Biochemist: The target is an HTH LytTR-type domain-containing protein from Portibacter lacus: MDSKIPITTFRKILSFDPLKNESKAIELAISKKNNTTTVNIDRIIYLKSNSSYTVIHMDDGTKIVSSTTLKKYADKLGNESFLQVHPSYLINKSSISCYMANQNKIILHNSQEIPVSNSKKEGLLNYLKTLMV

The starting binder is a nanobody: EVQLVESGGGTVQPGGSLRLSCEVSGTLFRSYSKGWDRQAPGKQRELVATIASDGTIYYADSVKGRFAISRDKDKNTVYLEMNNLKPEDTAVYYCDVLESLKKTNIKIYSWGQGTQVTVSS

Folding the sequences together gives this model.
Amino acid sequence: MDSKIPITTFRKILSFDPLKNESKAIELAISKKNNTTTVNIDRIIYLKSNSSYTVIHMDDGTKIVSSTTLKKYADKLGNESFLQVHPSYLINKSSISCYMANQNKIILHNSQEIPVSNSKKEGLLNYLKTLMV
Amino acid sequence: EVQLVESGGGTVQPGGSLRLSCEVSGTLFRSYSKGWDRQAPGKQRELVATIASDGTIYYADSVKGRFAISRDKDKNTVYLEMNNLKPEDTAVYYCDVLESLKKTNIKIYSWGQGTQVTVSS
Repeated sequence: MDSKIPITTFRKILSFDPLKNESKAIELAISKKNNTTTVNIDRIIYLKSNSSYTVIHMDDGTKIVSSTTLKKYADKLGNESFLQVHPSYLINKSSISCYMANQNKIILHNSQEIPVSNSKKEGLLNYLKTLMV
Repeated sequence: EVQLVESGGGTVQPGGSLRLSCEVSGTLFRSYSKGWDRQAPGKQRELVATIASDGTIYYADSVKGRFAISRDKDKNTVYLEMNNLKPEDTAVYYCDVLESLKKTNIKIYSWGQGTQVTVSS
């Protein structure tokens, strides 16, 4: 009995299993101040610009601070698994839980709210339409 | 673009009744549910009632037995019958729609501009 839930309660009750996609085990090199580490891109929820740094938010709640800009990650990751919906946010497509049309916001499955910029809205809607079947 | 047009709000005395209506148009995706939320001044928006596409109905505890949700699939309209109204029911009532995508759990949430319901003596 999965009934509809209000906007505030909706965020709390969208308890989807973490998106575990066994498609490809693609790894991304993350430049940190003194070293490089690698992560599986399927475990990234989203990346956020913090001035000239990028914070990578992982599905286990950890944050990786990278010395590389968000733009360089966006270029490197392309748009197969990731979608830039705002100049400061690059999100994993598999992490999208809800689109709040009146607020122009995305809710990710970790309950994070991501603003959608006007210039990026068409790209988001086009992606969502590919999922209609 | 999704359009949700609420009507039927107004002012009534305690114990009175109102019937809210909401016409839904312009949906792009599969219908998952339609319903009603409300927000009183200074309070968080709260769910009042929903009806899922399969007919399953939910009511908030505070309105059970007093409110009834229904729909007209042909007119794409959802209704809320509100009986035995109390001052605590005073709020802006929003019609809302959840749409779904078949290949994933993603939902698309939209709501209308709301209609005021005031219960005062």

Where does it sit?

Structural biologist: Its CDR3 pairs with the target strand S97 to M100 and covers nearby helix residues L128, L131 and M132. Numbering is sequential along each chain, not by antibody convention. Every structure and effect on binding here is a model's prediction, plausible but unmeasured.

Biochemist: We compare each mutant with the incumbent, the best design so far. What does S33→G/T104→Q/I108→S/Y109→W do to the binder?

Structural biologist: S33 has no stable contact, T104 touches target L131, and I108 target Y99. Y109 lies against target M100, with backbone hydrogen bonds to Y99 and A101. Predicted affinity decreases sharply, and no reliable pose emerges. Disturbed packing along the paired strand may contribute.

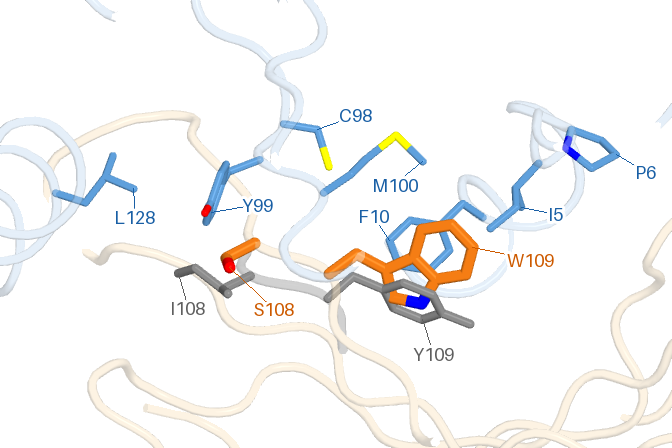
Y109→W/I108→S near target Y99 and M100, with old side chains gray, new ones orange and target residues blue. Throughout, dashed lines are the polar contacts of just the one model drawn; only those that persist from model to model count as bonds in the text.

Biochemist: And L101→Y/N105→F?

Structural biologist: L101 nestles against target L128, L131 and M132, while N105 grazes target F16 and S97. There is a large decrease in predicted affinity. The binder's placement becomes uncertain, so crowding by the two rings is only a guess.

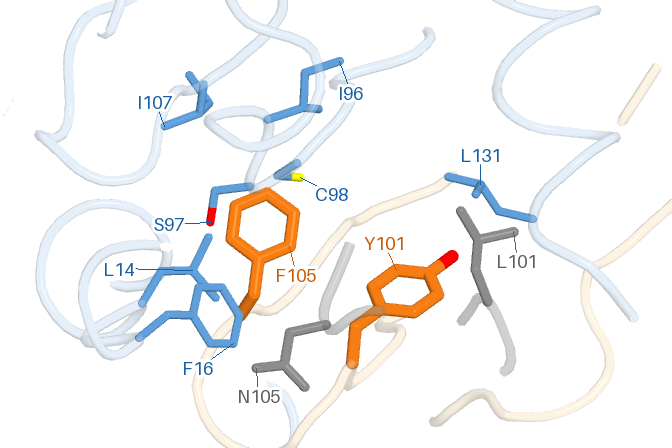
L101→Y/N105→F laid onto the incumbent's pose, with target F16, S97 and L131.

Biochemist: What about T50→A/L98→R?

Structural biologist: Neither T50 in CDR2 nor L98 in CDR3 consistently touches the target. Predicted affinity decreases steeply, without a dependable pose. The contacts don't explain why.

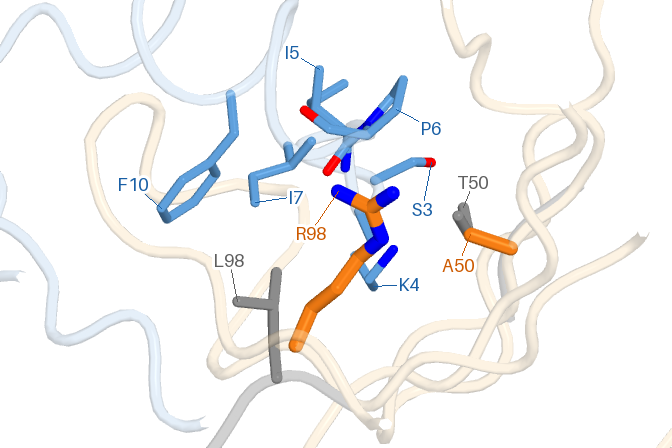
L98→R/T50→A laid onto the incumbent's pose, with target I5, P6 and F10.

Biochemist: How does K102→M/I108→D fare?

Structural biologist: K102 skims target L131, M132 and V133, and I108 rests on target Y99. Predicted affinity decreases greatly, and the pose is unresolved. Aspartate may be costly there, since a charge must shed water to enter nonpolar surroundings.

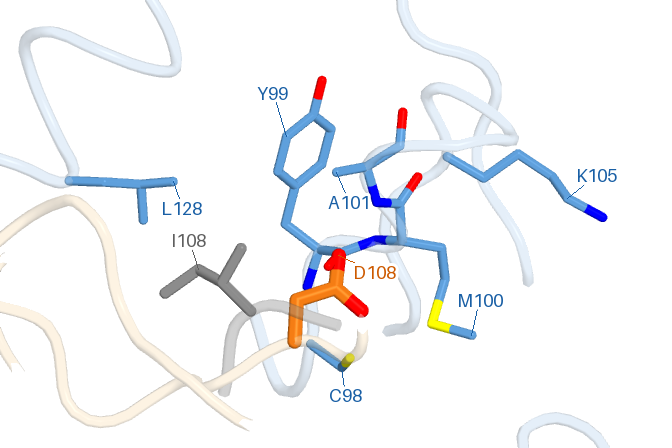
I108→D laid onto the incumbent's pose, with target Y99 and L128.

Biochemist: And S33→T/I57→P/D96→E/I108→L?

Structural biologist: Only I108 has a steady partner, target Y99. The mutant shows a large decrease in predicted affinity and cannot be placed reliably. Leucine's different branching could matter, as could proline's constraint on the CDR2 backbone.

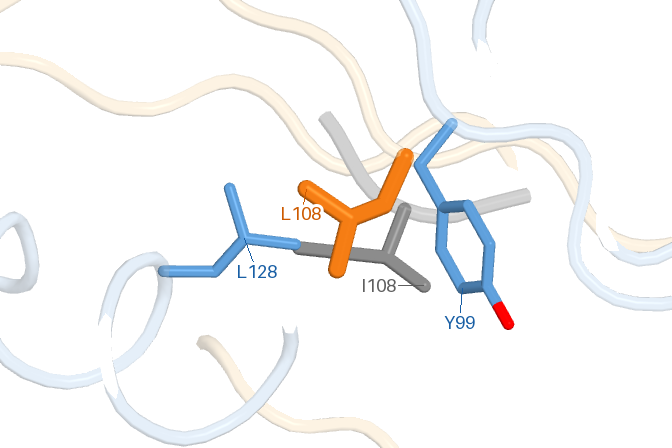
I108→L with target Y99 and L128.

Biochemist: What happens with L98→G/T104→I?

Structural biologist: L98 makes no lasting contact, and T104 meets target L131. Predicted affinity decreases markedly, leaving no trustworthy pose. Glycine might loosen CDR3, but its effect can't be separated from isoleucine's.

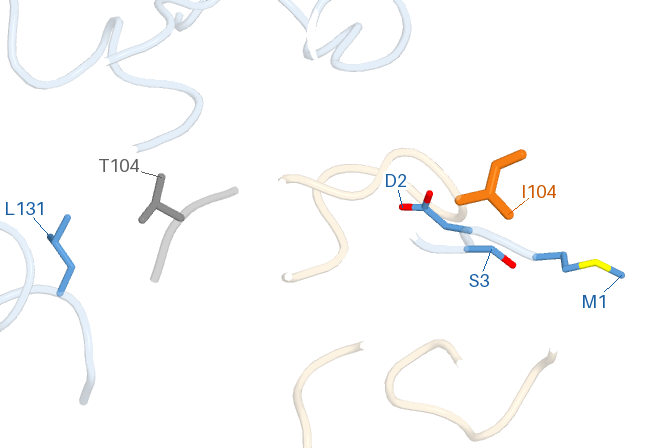
T104→I laid onto the incumbent's pose, with target M1 and L131.

Biochemist: And L28→N/S33→T/Y58→F/N105→W?

Structural biologist: L28 brushes target K129 and M132, and N105 target F16 and S97. The others lack steady contacts. Predicted affinity decreases heavily, with no convincing placement. Tryptophan may be too bulky here, though any of the changes could be responsible.

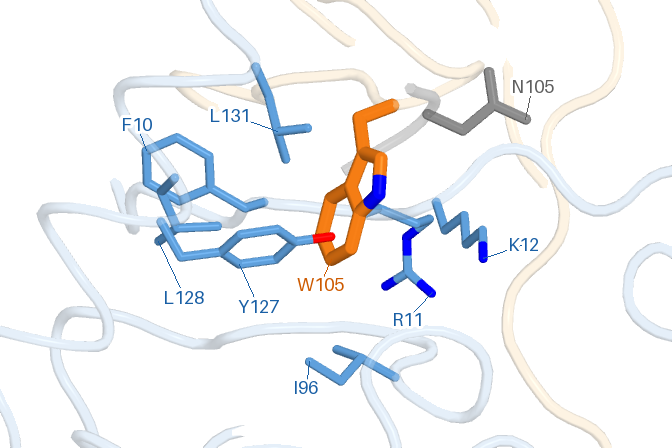
N105→W with target F10, I96 and Y127.

Biochemist: What of S33→A/T50→S/I57→T/L101→Y?

Structural biologist: Of these, only L101 steadily engages the target, at L128, L131 and M132. Predicted affinity decreases. The pose shifts, and tyrosine keeps only M132. Binder F29 loses target L128 and K129, and binder K103 loses V133, although K107 gains target C98. Leucine probably fits this hydrophobic patch better than a long, polar-tipped ring.

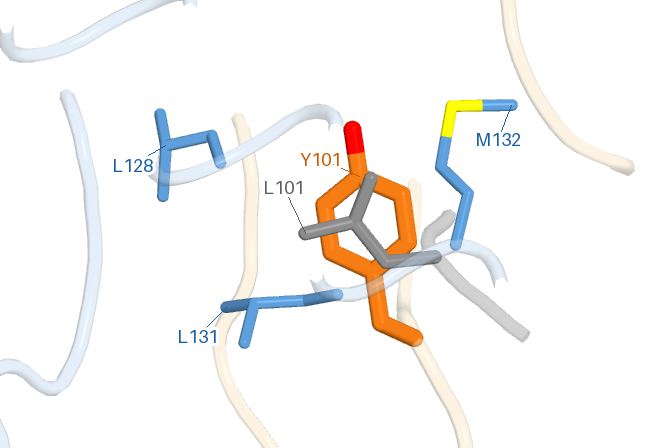
L101→Y with target L128, L131 and M132.

Biochemist: And F29→A/K102→R?

Structural biologist: F29 in CDR1 covers target L128, K129 and M132, while K102 skims target L131 to V133. Predicted affinity increases, making this the incumbent. Alanine retains M132, and arginine only grazes L131 and V133. Binder K107 gains target C98 and Y109 gains target F10, while I106 loses L128. Removing the ring may let CDR3 settle differently, but neither change is tested alone.

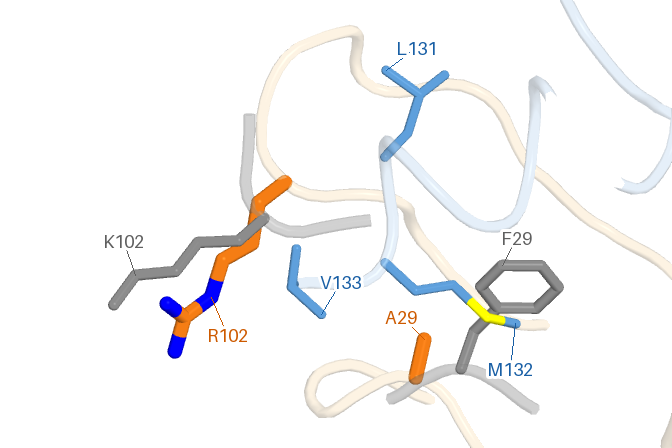
F29→A/K102→R with target L131, M132 and V133, the old binder laid onto the new pose.

Biochemist: From there, what does N105→G/K107→R do?

Structural biologist: N105 now touches target D17. K107 lies against target C98, its backbone hydrogen-bonded to S97 and Y99. The result is a decrease in predicted affinity. Arginine keeps those contacts and adds target L14 and F16, but glycine loses D17 and merely brushes target L19 and S97. Losing asparagine seems the likelier cost.

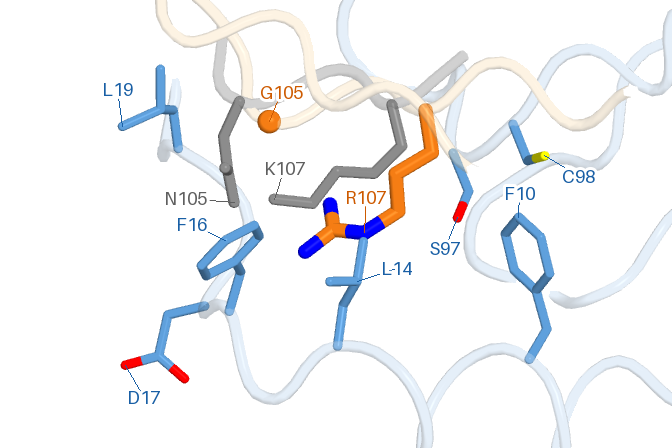
K107→R/N105→G with target L14, F16, D17 and C98.

Biochemist: And K34→M/Y58→P/K107→R/S110→L?

Structural biologist: K34 and Y58 have no regular partners, K107 holds the target strand, and S110 grazes target A101 and N102. Predicted affinity increases greatly, so this becomes the incumbent. Arginine keeps the strand contacts, leans on target K12 and hydrogen-bonds to its backbone. The other changed residues gain no contacts.

The pose shifts, taking Y109 off target F10 and bringing in the framework: binder D37 meets target P6, Q39 hydrogen-bonds to the backbone of target S3, and Q44 touches target I7. Arginine's reach may support this arrangement, but the previous mutant has it too, so the accompanying changes or keeping N105 probably matter.

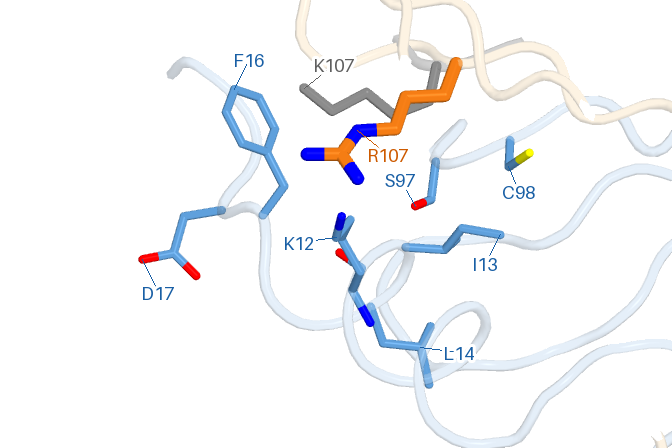
K107→R with target K12, S97 and C98.

Biochemist: How about I106→L/Y109→M on that background?

Structural biologist: I106 contacts target I96. Y109 sits against target I5, T9 and M100, besides making its backbone bonds. Predicted affinity decreases sharply. Leucine adds target L128, while methionine keeps M100 and the backbone bonds but loses I5 and T9. The binder moves, and those new framework contacts vanish. Tyrosine may be bridging the target's strand and N-terminal segment.

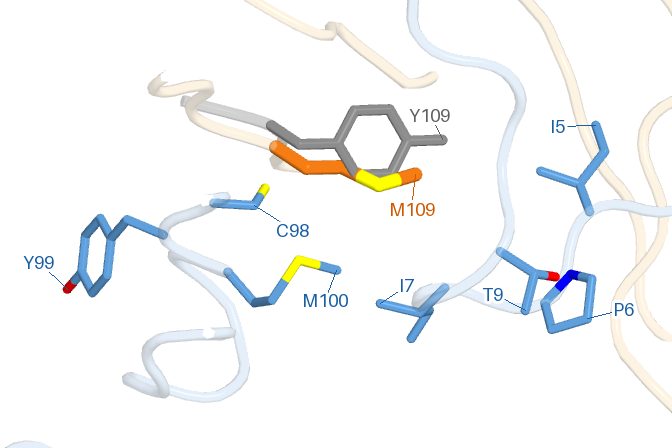
Y109→M with target I5, T9 and M100.

Biochemist: And R107→L/I108→V?

Structural biologist: R107 holds target K12 and the strand, and I108 now touches target L128. A large decrease in predicted affinity follows. Leucine keeps the strand pairing and meets target R11 and L14, but its side chain cannot hydrogen-bond to K12. Valine lies on target Y99. The shifted binder gains target F10 and I13 but loses the D37, Q39 and Q44 contacts, apparently a poor exchange.

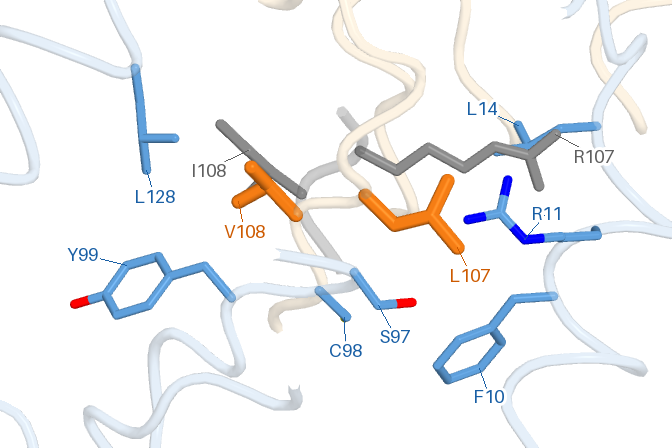
R107→L/I108→V with target R11, L14, Y99 and L128.

Biochemist: What about T27→P/L98→S/T104→F/N105→D?

Structural biologist: T27 grazes target M132, L98 now rests on target K12 and I13, and T104 on target L131. N105 touches target F16 and P18 and hydrogen-bonds to the D17 backbone. Predicted affinity decreases steeply, with no reliable pose. Serine may sacrifice hydrophobic packing, and aspartate could repel target D17.

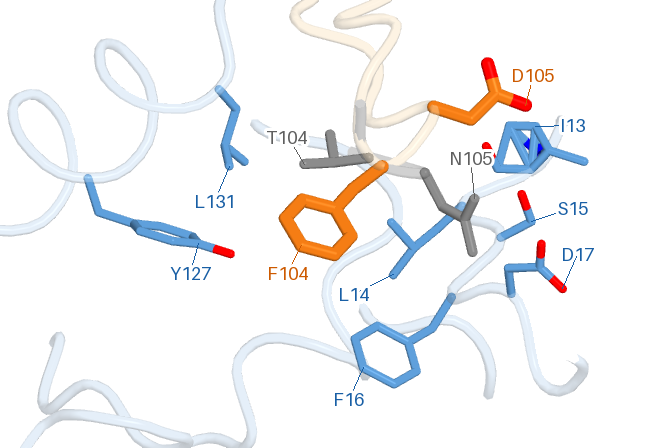
N105→D/T104→F with target F16, D17 and L131.

Biochemist: And T27→N/N105→G/R107→E/Y109→F?

Structural biologist: T27 skims target M132, and N105 holds target F16 to P18. R107 and Y109 link the target strand to its K12, I5 and T9. Here predicted affinity decreases greatly. N27 still skims M132, but glycine only brushes target S97, glutamate loses K12, and phenylalanine loses T9. The pose shifts, and the D37, Q39 and Q44 contacts disappear. Backbone pairing survives, suggesting that it is insufficient alone.

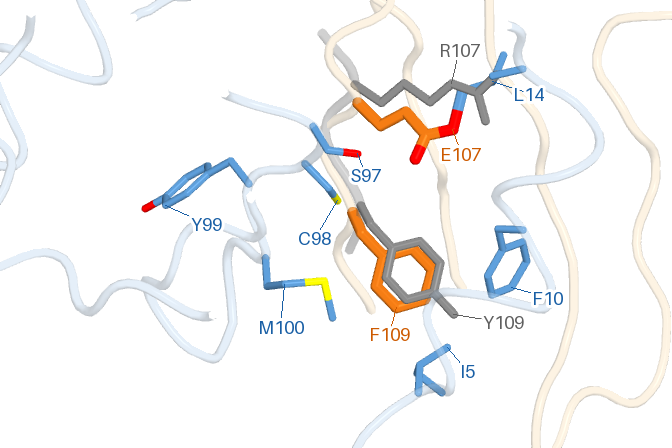
Y109→F/R107→E with target I5, C98 and M100.

Biochemist: Which design comes out best overall?

Structural biologist: The one carrying F29→A/K34→M/Y58→P/K102→R/K107→R/S110→L, with predicted affinity far above the start: EVQLVESGGGTVQPGGSLRLSCEVSGTLARSYSMGWDRQAPGKQRELVATIASDGTIPYADSVKGRFAISRDKDKNTVYLEMNNLKPEDTAVYYCDVLESLRKTNIRIYLWGQGTQVTVSS

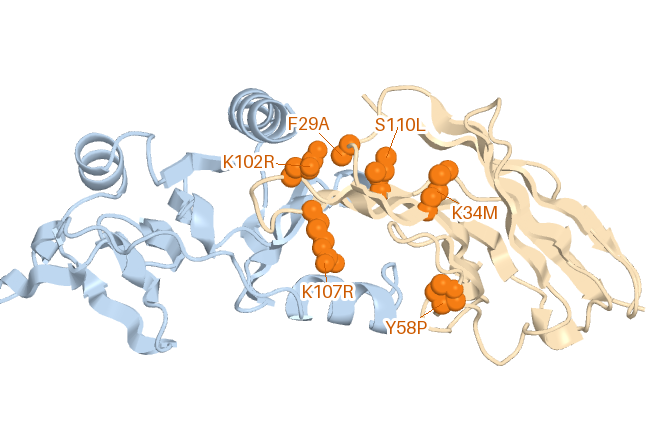
The final complex, with the target pale blue, the binder pale orange and side chains that differ from the start as orange spheres.

Biochemist: So what does this target want from a binder?

Structural biologist: The predictions favor a CDR3 whose backbone at 107 and 109 pairs with target S97, Y99 and A101, with side chains gripping both flanks. On one, binder L101, T104, I106 and I108 offer modestly sized, mostly aliphatic groups to target I96, L128 and L131. On the other, leucine at 98 covers target K12 and I13, asparagine at 105 and arginine at 107 hydrogen-bond to the target backbone, and tyrosine at 109 reaches target I5 and T9. Framework D37, Q39, Q44 and R45 extend the interface along the target's N-terminus, while W111 holds target N102 and Q103.

Alanine suffices at binder position 29. The predictions disfavor mutants with aromatics at 101, 104 or 105, acids at 105, 107 or 108, glycine at 98 or 105, or replacements for I108 or Y109. Every mutant combines changes, so these preferences remain inferences.